The target is a four-helix bundle protein from Chitinophagaceae, and the sequence here may be one domain of it. The binding site spans helical surfaces and residues near both ends of the chain.

Target sequence: MTRNELQQRTKRFHVDIIKLCEDFPRNAAGFETAKQLIRSAGSVGANYRATARAKSNADFIYKIEIVLEEADESHYWLEVVKEAELMRGKELDRLTDEANHLTAIFAATDKTAKWNRNKS

Starting 90-residue minibinder: RILISLEKAASLKTPQEVLDYLSNGLDEFKANPGNFTEAEQKEAFENLHEAGEAAVARFRAKGNPTEDEKKALYELDILAYVGEFIAELF

The two are predicted to dock like this:
């Protein structure tokens, strides 16, 4: 998987989260949870895209850690949606798994970028 | 040397075998970075990327992966991405 493919994958994740949230209950729990989830999923894609313009290795690591935190937060909100029974279905399960995969990818990226910085 | 071999990776029969080979090579490389020039480091990460991409493509084309094979392919995809990402920093 290339950098460009990961940028497209994180954008697709954001779009799919927006679509998923259309099915949330039209009440306070549904509205507030959708708001948090869309914000964190959007931050994954936007901040990952911004890493291409990082001004230094330190700036890159800073940005990638934001991406990692937002991916992990998206995974958390998707678990909350499932456990609070705000909705159910295959798309929720797929996006929960995708958030977990994205978290693992960005954790590996962060760890390796720090190793590369520190090997000198 | 400890450079990751594209030929060796291509000869392995299962996703897990390729994952173990690439992971061990990366771990050994990370433990002994002073043994490699910057050019050798770049080449190692380029080979990690190429081997991981080729393995994912090869085994996905077979179809019908087991759950263990899916997990190994997922980890190979991460290694391939890390390889490309790090190689571009050199």
């Amino acid at each position: 998987m290339t950098r460009n493919e990961l940028q497209q994958r994180t954008k697709r994740f954001h779009v799919d989260i927006i679509k998923l949230c259309e099915d949330f209950p039209r009440n306070a729990a549904g509205f507030e949870t959708a708001k948090q989830l869309i914000r964190s999923a959007g931050s994954v894609g936007a901040n990952y895209r911004a890493t291409a313009r990082a001004k230094s290795n330190a700036d890159f690591i800073y940005k990638i850690e934001i991406v990692l935190e937002e991916a992990d937060e998206s995974h958390y909100w998707l678990e909350v949606v499932k456990e609070a029974e705000l909705m159910r279905g295959k798309e929720l399960d797929r996006l929960t798994d995708e958030a977990n995969h994205l978290t693992a990818i960005f954790a590996a990226t962060d760890k390796t970028a720090k190793w590369n910085r520190n090997k000198s | 040397r400890i450079l990751i071999s594209l030929e060796k990776a291509a000869s392995l029969k299962t996703p897990q075998e390729v994952l173990d080979y690439l992971s061990n090579g990366l771990d050994e490389f990370k433990a002994n970075p002073g043994n490699f020039t910057e050019a050798e480091q770049k080449e190692a990460f380029e080979n990690l990327h190429e081997a991981g991409e080729a393995a994912v493509a090869r085994f996905r084309a077979k179809g019908n992966p087991t759950e263990d094979e899916k997990k190994a392919l997922y980890e190979l995809d991460i290694l391939a991405y890390v390889g490309e990402f790090i190689a571009e920093l050199f």

The binder's fourth helix lies along the target's C-terminal helix, from His101 to Ala113, and reaches target Met1, Arg3 and Arg9. Its second and third helices and the loop between them meet target Trp115 and Lys119. Structures and outcomes alike are computed rather than measured, with each effect resting on how a prediction model rates the interface. Each design makes one mutation in the parent, the best design so far, and replaces it only if predicted affinity is higher.

The first design has tyrosine in place of Phe45, a residue on the binder's third helix that rests against target Trp115. Predicted affinity is lower, and phenylalanine stays. The model cannot place this variant with confidence, so its contacts offer no explanation, though the added hydroxyl may be costly to bury.

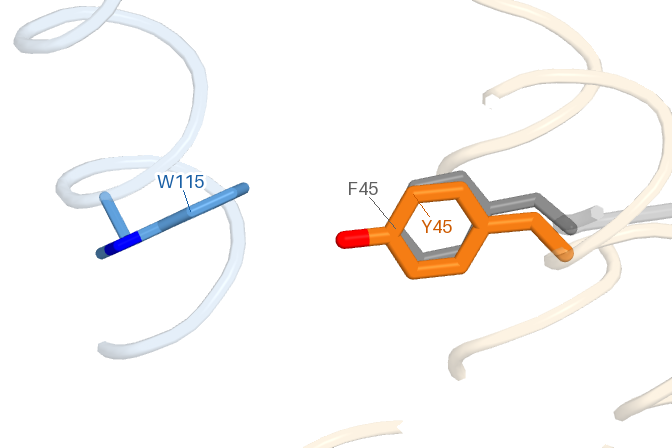
Tyrosine (orange) in place of binder Phe45 (gray), with target Trp115 in blue. The close-ups each come from a single predicted structure, whose polar contacts are dashed; the text counts only contacts that most of the models share.

On the fourth helix, aspartate goes in place of Glu88, which forms a salt bridge with target Arg3. Predicted affinity is about the same, and the parent is retained. Asp88 makes the same bridge, suggesting that the flexible arginine can reach an acid of either length.

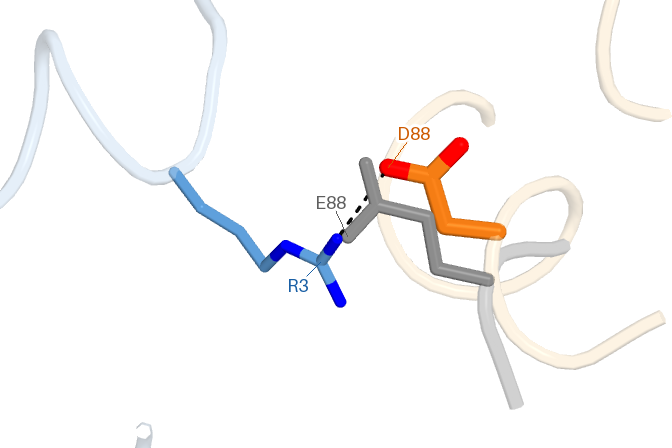
Aspartate in place of binder Glu88, shown with target Arg3.

Next comes serine in place of Glu53 on the third helix. The glutamate hydrogen bonds to the backbone of target Met1 and sits near target Glu5. Predicted affinity is much higher, and this design becomes the parent. Ser53 only grazes Met1, while binder His49 now touches that residue and hydrogen bonds to its backbone. Binder Phe45 gains contact with target Thr112, and binder Tyr81 loses its contacts with target Arg3, Tyr48 and Thr109. Relief of repulsion between the two glutamates is a likely reason, though the rearrangement may contribute.

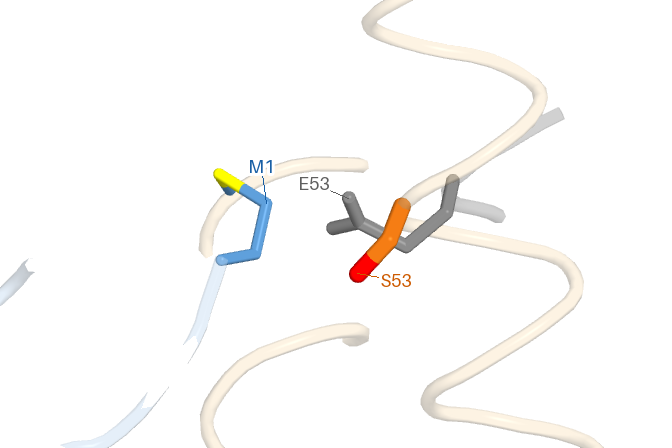
Serine in place of binder Glu53, beside target Met1.

Another design puts glutamate in place of Asp77 on the fourth helix. The aspartate forms a salt bridge with target Arg9, touches target Met1 and His101, and hydrogen bonds to that histidine. The mutation gives higher predicted affinity and is carried forward. Glu77 keeps the same partners, while binder Val56 gains contact with Met1 and binder Glu84 loses a hydrogen bond to the backbone of target Arg3. The extra methylene may let the acid reach its partners more comfortably, but the contacts alone do not settle this.

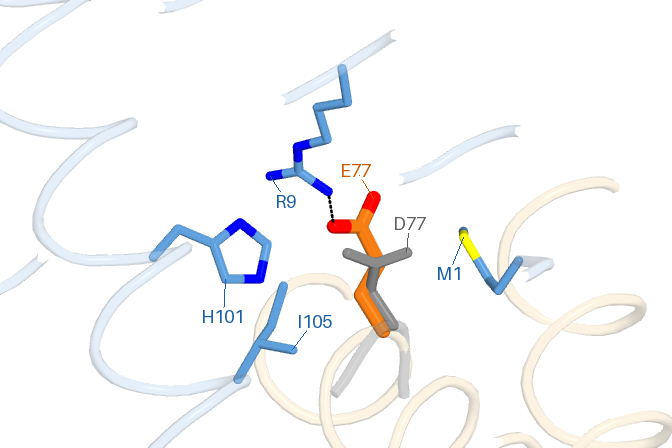
Glutamate in place of binder Asp77, among target Met1, Arg9, His101 and Ile105.

At the same position, alanine goes in place of Glu77, the partner of target Met1, Arg9 and His101. Predicted affinity is much lower, so glutamate remains. Ala77 makes no lasting contact with the target, and binder His49 loses its hydrogen bond to Met1. The polar network that either acid supports appears to be an important anchor, and a methyl group cannot supply it.

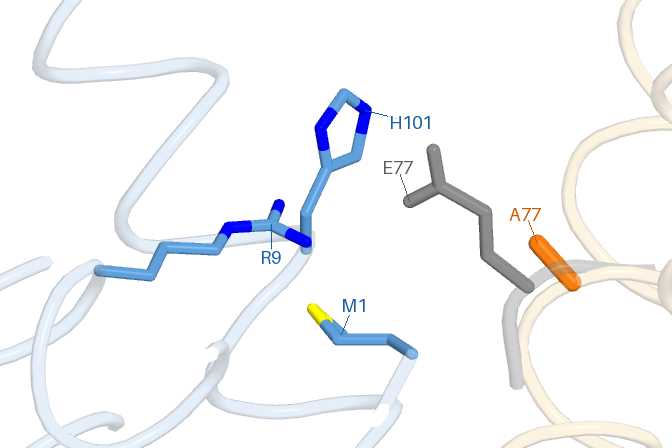
Alanine in place of binder Glu77, with target Met1, Arg9 and His101.

The binder's C-terminal residue becomes leucine in place of Phe90, which leans on target Asn116. This design has lower predicted affinity and is set aside. Leu90 still touches Asn116, and binder Ser53 and Glu84 gain hydrogen bonds to the backbones of target Met1 and Arg3, respectively. These contacts do not explain the decline, although the broad ring may cover this surface better.

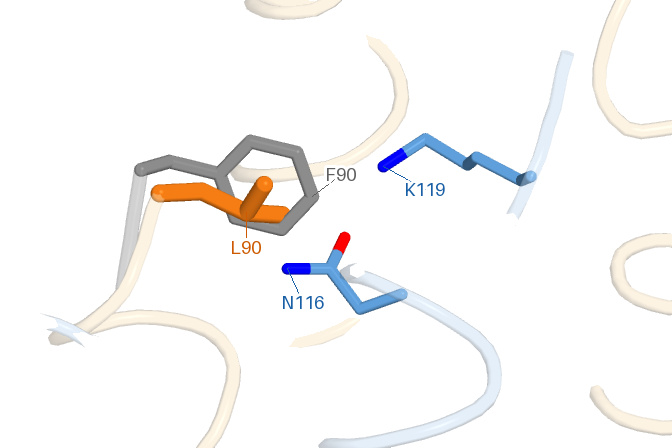
Leucine in place of binder Phe90, near target Asn116 and Lys119.

Lysine in place of Leu89 alters the end of the fourth helix. The leucine nestles against target Asn57, Phe60 and Ala113, and its backbone hydrogen bonds to Asn57. Predicted affinity is far lower, and the parent keeps leucine. No reliable binding arrangement emerges for the variant, plausibly because a charged amine is poorly suited to a largely nonpolar patch.

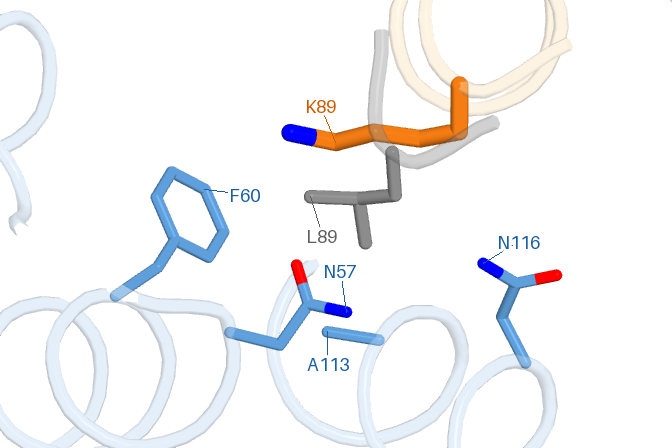
Lysine in place of binder Leu89, with target Asn57, Phe60, Ala113 and Asn116.

On the second helix, phenylalanine goes in place of Lys30, which lies against target Trp115. The result is much lower predicted affinity, and the mutation is dropped. The modelled complex is too uncertain to assign contacts. A rigid ring may fail to fit where the flexible lysine chain can bend around the tryptophan.

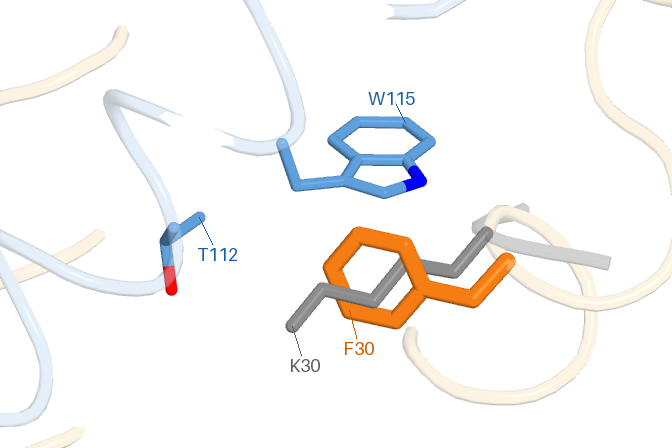
Phenylalanine in place of binder Lys30, laid onto the parent's pose with target Thr112 and Trp115.

The next mutation is tyrosine in place of Ile78, a fourth-helix residue that touches target His101, Ala104 and Ile105. Predicted affinity is far lower, leaving the parent as it is. The model finds no convincing placement for this binder. The helices probably approach too closely around the small Ala104 to admit a long aromatic side chain.

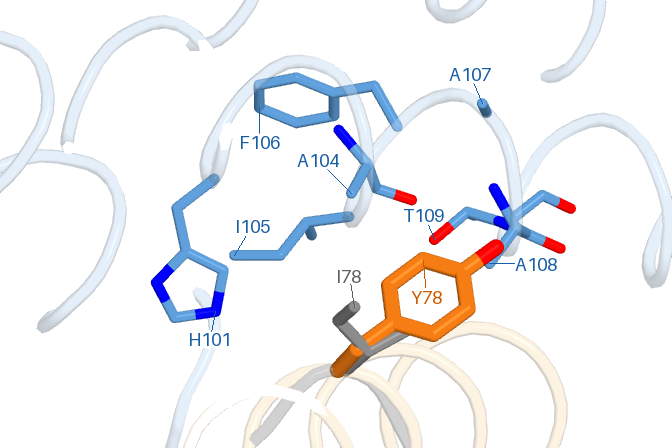
Tyrosine in place of binder Ile78, overlaid on the parent's pose with target residues including His101, Ala104, Ile105 and Ala108.

Farther along that helix, methionine goes in place of Glu84, which contacts target Thr2 and Arg3. Predicted affinity is much higher, making this the new parent. Met84 touches the same residues, so no new partner accounts for the gain. Since the glutamate makes no salt bridge or hydrogen bond to the target in the preceding parent, methionine may provide the packing without the cost of stripping water from a charge.

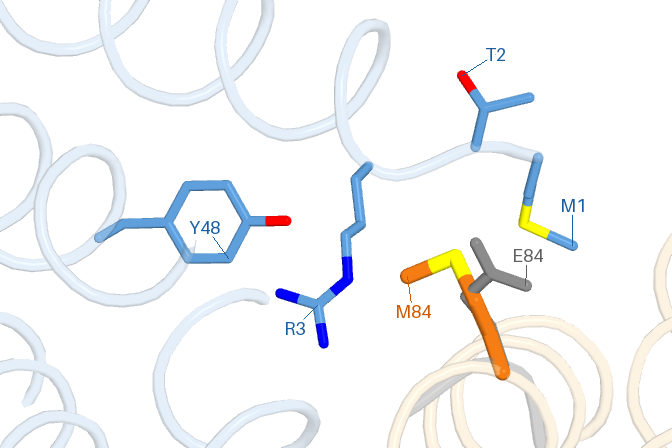
Methionine in place of binder Glu84, with target Met1, Thr2, Arg3 and Tyr48.

One position later is glutamate in place of Phe85, whose ring sits among target Arg3, Leu6, Tyr48, Phe60 and Thr109. Predicted affinity is essentially unchanged, and phenylalanine is kept. Glu85 forms a salt bridge with Arg3, hydrogen bonds to Tyr48, and still lies against Tyr48, Phe60 and Thr109. The Leu6 contact disappears, as does the one between binder Val56 and target Met1. In this pocket of mixed character, new polar bonds seem to offset lost nonpolar packing.

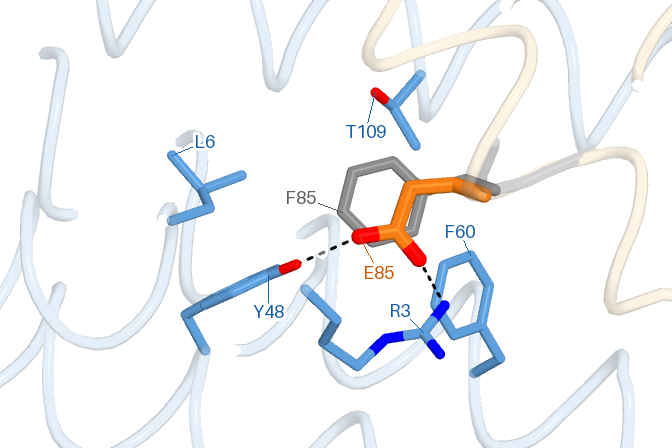
Glutamate in place of binder Phe85, among target Arg3, Leu6, Tyr48, Phe60 and Thr109.

In the loop after the second helix, tryptophan goes in place of Pro33, which touches target Trp115 and Lys119. There is little change in predicted affinity, and the parent stands. Trp33 meets the same residues, so its extra bulk apparently finds room at this edge of the interface without adding useful contact.

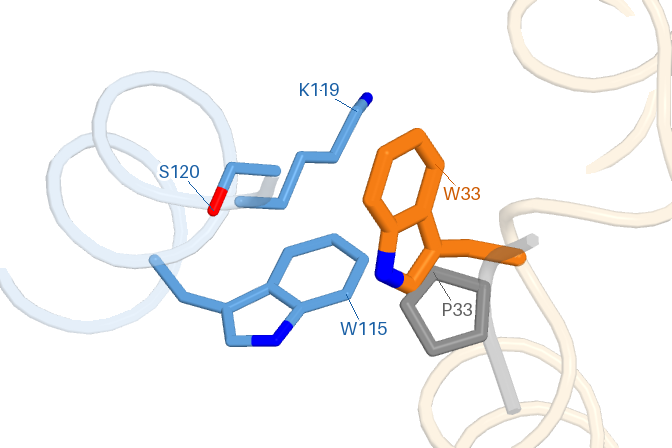
Tryptophan in place of binder Pro33, near target Trp115, Lys119 and Ser120.

Histidine in place of Val82 changes a fourth-helix residue seated against target Ala108 and Thr112. Predicted affinity comes out much lower, and valine stays. His82 touches and hydrogen bonds to Thr112 but loses Ala108, and binder Lys30 also gains a bond to Thr112. Meanwhile, binder Val56 and Ala80 lose target Met1, and binder Ile86 loses target Asn116. The larger, more polar ring probably shifts the helix, giving up close packing at both ends of the site.

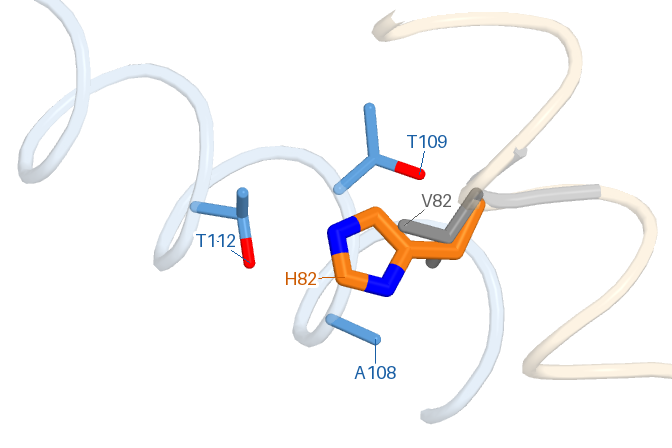
Histidine in place of binder Val82, facing target Ala108, Thr109 and Thr112.

The following design has tryptophan in place of Phe85, in the pocket lined by target Arg3, Leu6, Tyr48, Phe60 and Thr109. Its predicted affinity is lower, and it is not carried forward. Trp85 retains these neighbours except Leu6. Given that glutamate also loses Leu6 and is tolerated, the likely difficulty is an oversized ring with no compensating polar bonds.

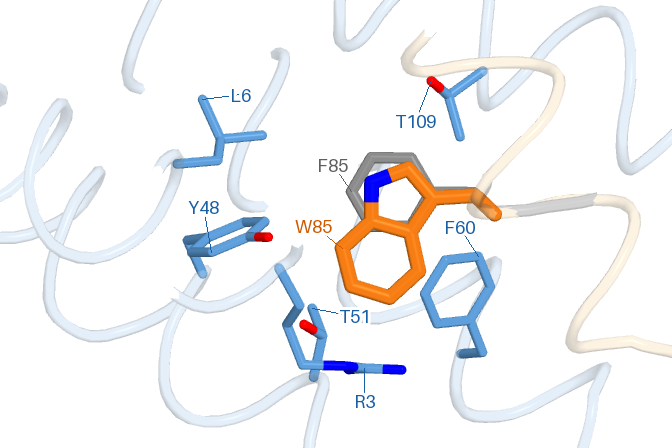
Tryptophan in place of binder Phe85, with target residues including Arg3, Leu6, Tyr48 and Phe60.

Earlier on the fourth helix, asparagine goes in place of Tyr74, which rests on target His101 and makes a backbone hydrogen bond to it. Predicted affinity holds about level, so the parent is unchanged. Asn74 still touches His101 without the hydrogen bond, suggesting that neither that bond nor the aromatic ring contributes much.

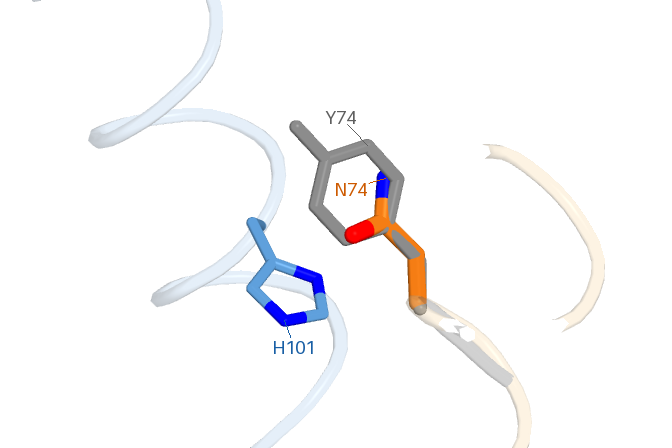
Asparagine in place of binder Tyr74, beside target His101.

Leucine in place of Lys30 revisits the second-helix contact with target Trp115. Predicted affinity is similar to that of the parent, which keeps lysine. Leu30 lies against Trp115 and adds a backbone hydrogen bond to it. The positive charge therefore seems dispensable, and the phenylalanine result more likely reflects shape than loss of charge.

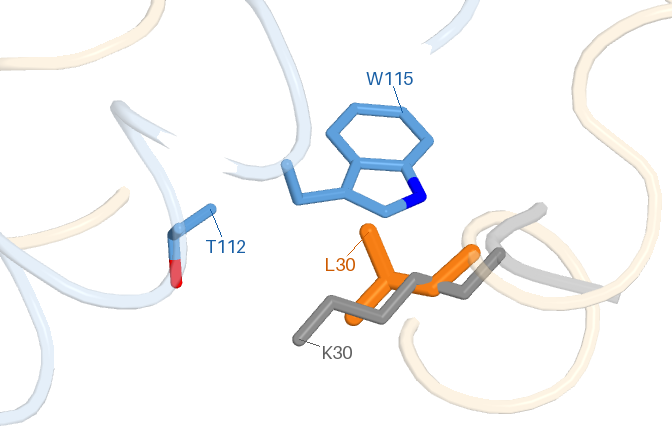
Leucine in place of binder Lys30, with target Thr112 and Trp115.

Valine in place of Ile78 shortens the fourth-helix side chain that meets target His101, Ala104 and Ile105. Predicted affinity scarcely moves, and isoleucine is retained. Val78 gives up His101 but keeps Ala104 and Ile105. Taken with the tyrosine result, this suggests that a compact nonpolar fit against those two residues is what counts.

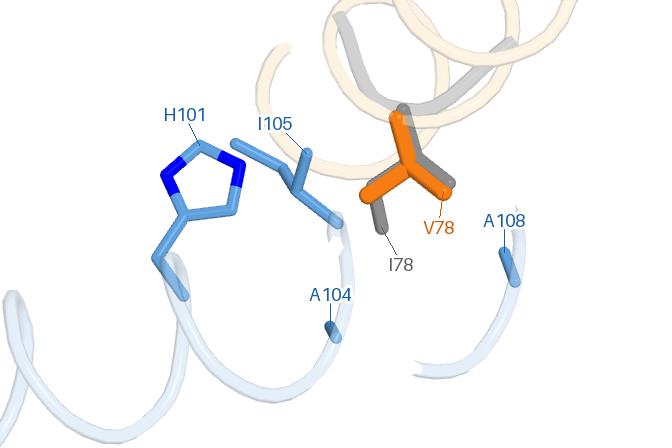
Valine in place of binder Ile78, facing target His101, Ala104, Ile105 and Ala108.

The best design overall carries serine in place of Glu53, glutamate in place of Asp77 and methionine in place of Glu84. Its predicted affinity is much higher than that of the starting design, and its interface is modelled with confidence.

Final sequence: RILISLEKAASLKTPQEVLDYLSNGLDEFKANPGNFTEAEQKEAFENLHEAGSAAVARFRAKGNPTEDEKKALYELEILAYVGMFIAELF

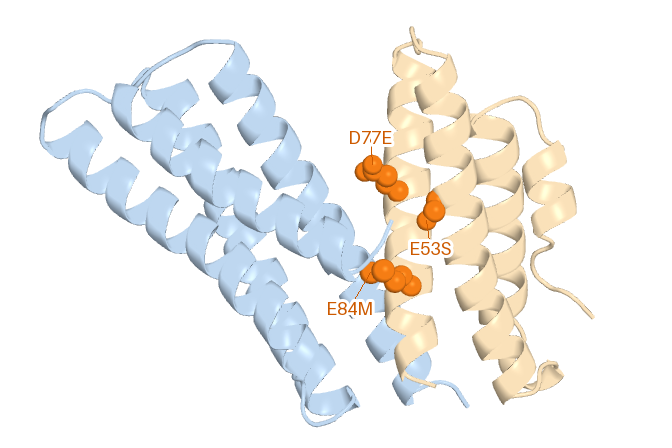
The final complex, with the target in pale blue, the binder in pale orange and the side chains that differ from the start as orange spheres.

Against this target, the predictions favor a binder whose fourth helix carries most of the interface with closely fitting nonpolar side chains. That means isoleucine or valine at binder position 78 against target Ala104 and Ile105, valine at 82 against target Ala108 and Thr112, and leucine at 89 against target Phe60 and Ala113. An acid at binder position 77, preferably glutamate, ties the helix to target Arg9 and His101. Near the target's N-terminus, serine at binder position 53 and methionine at 84 are strongly favored over glutamates that form no salt bridge with the target. Phenylalanine is preferred to tyrosine at binder position 45 and to leucine at 90.

Other binder positions allow a choice with little predicted cost: lysine or leucine at 30, proline or tryptophan at 33, tyrosine or asparagine at 74, phenylalanine or glutamate at 85, and either acid at 88. The predictions argue against bulky rings at binder positions 30, 78 and 82, tryptophan at 85, lysine at 89, losing the acid at 77, and placing a negative charge beside target Glu5.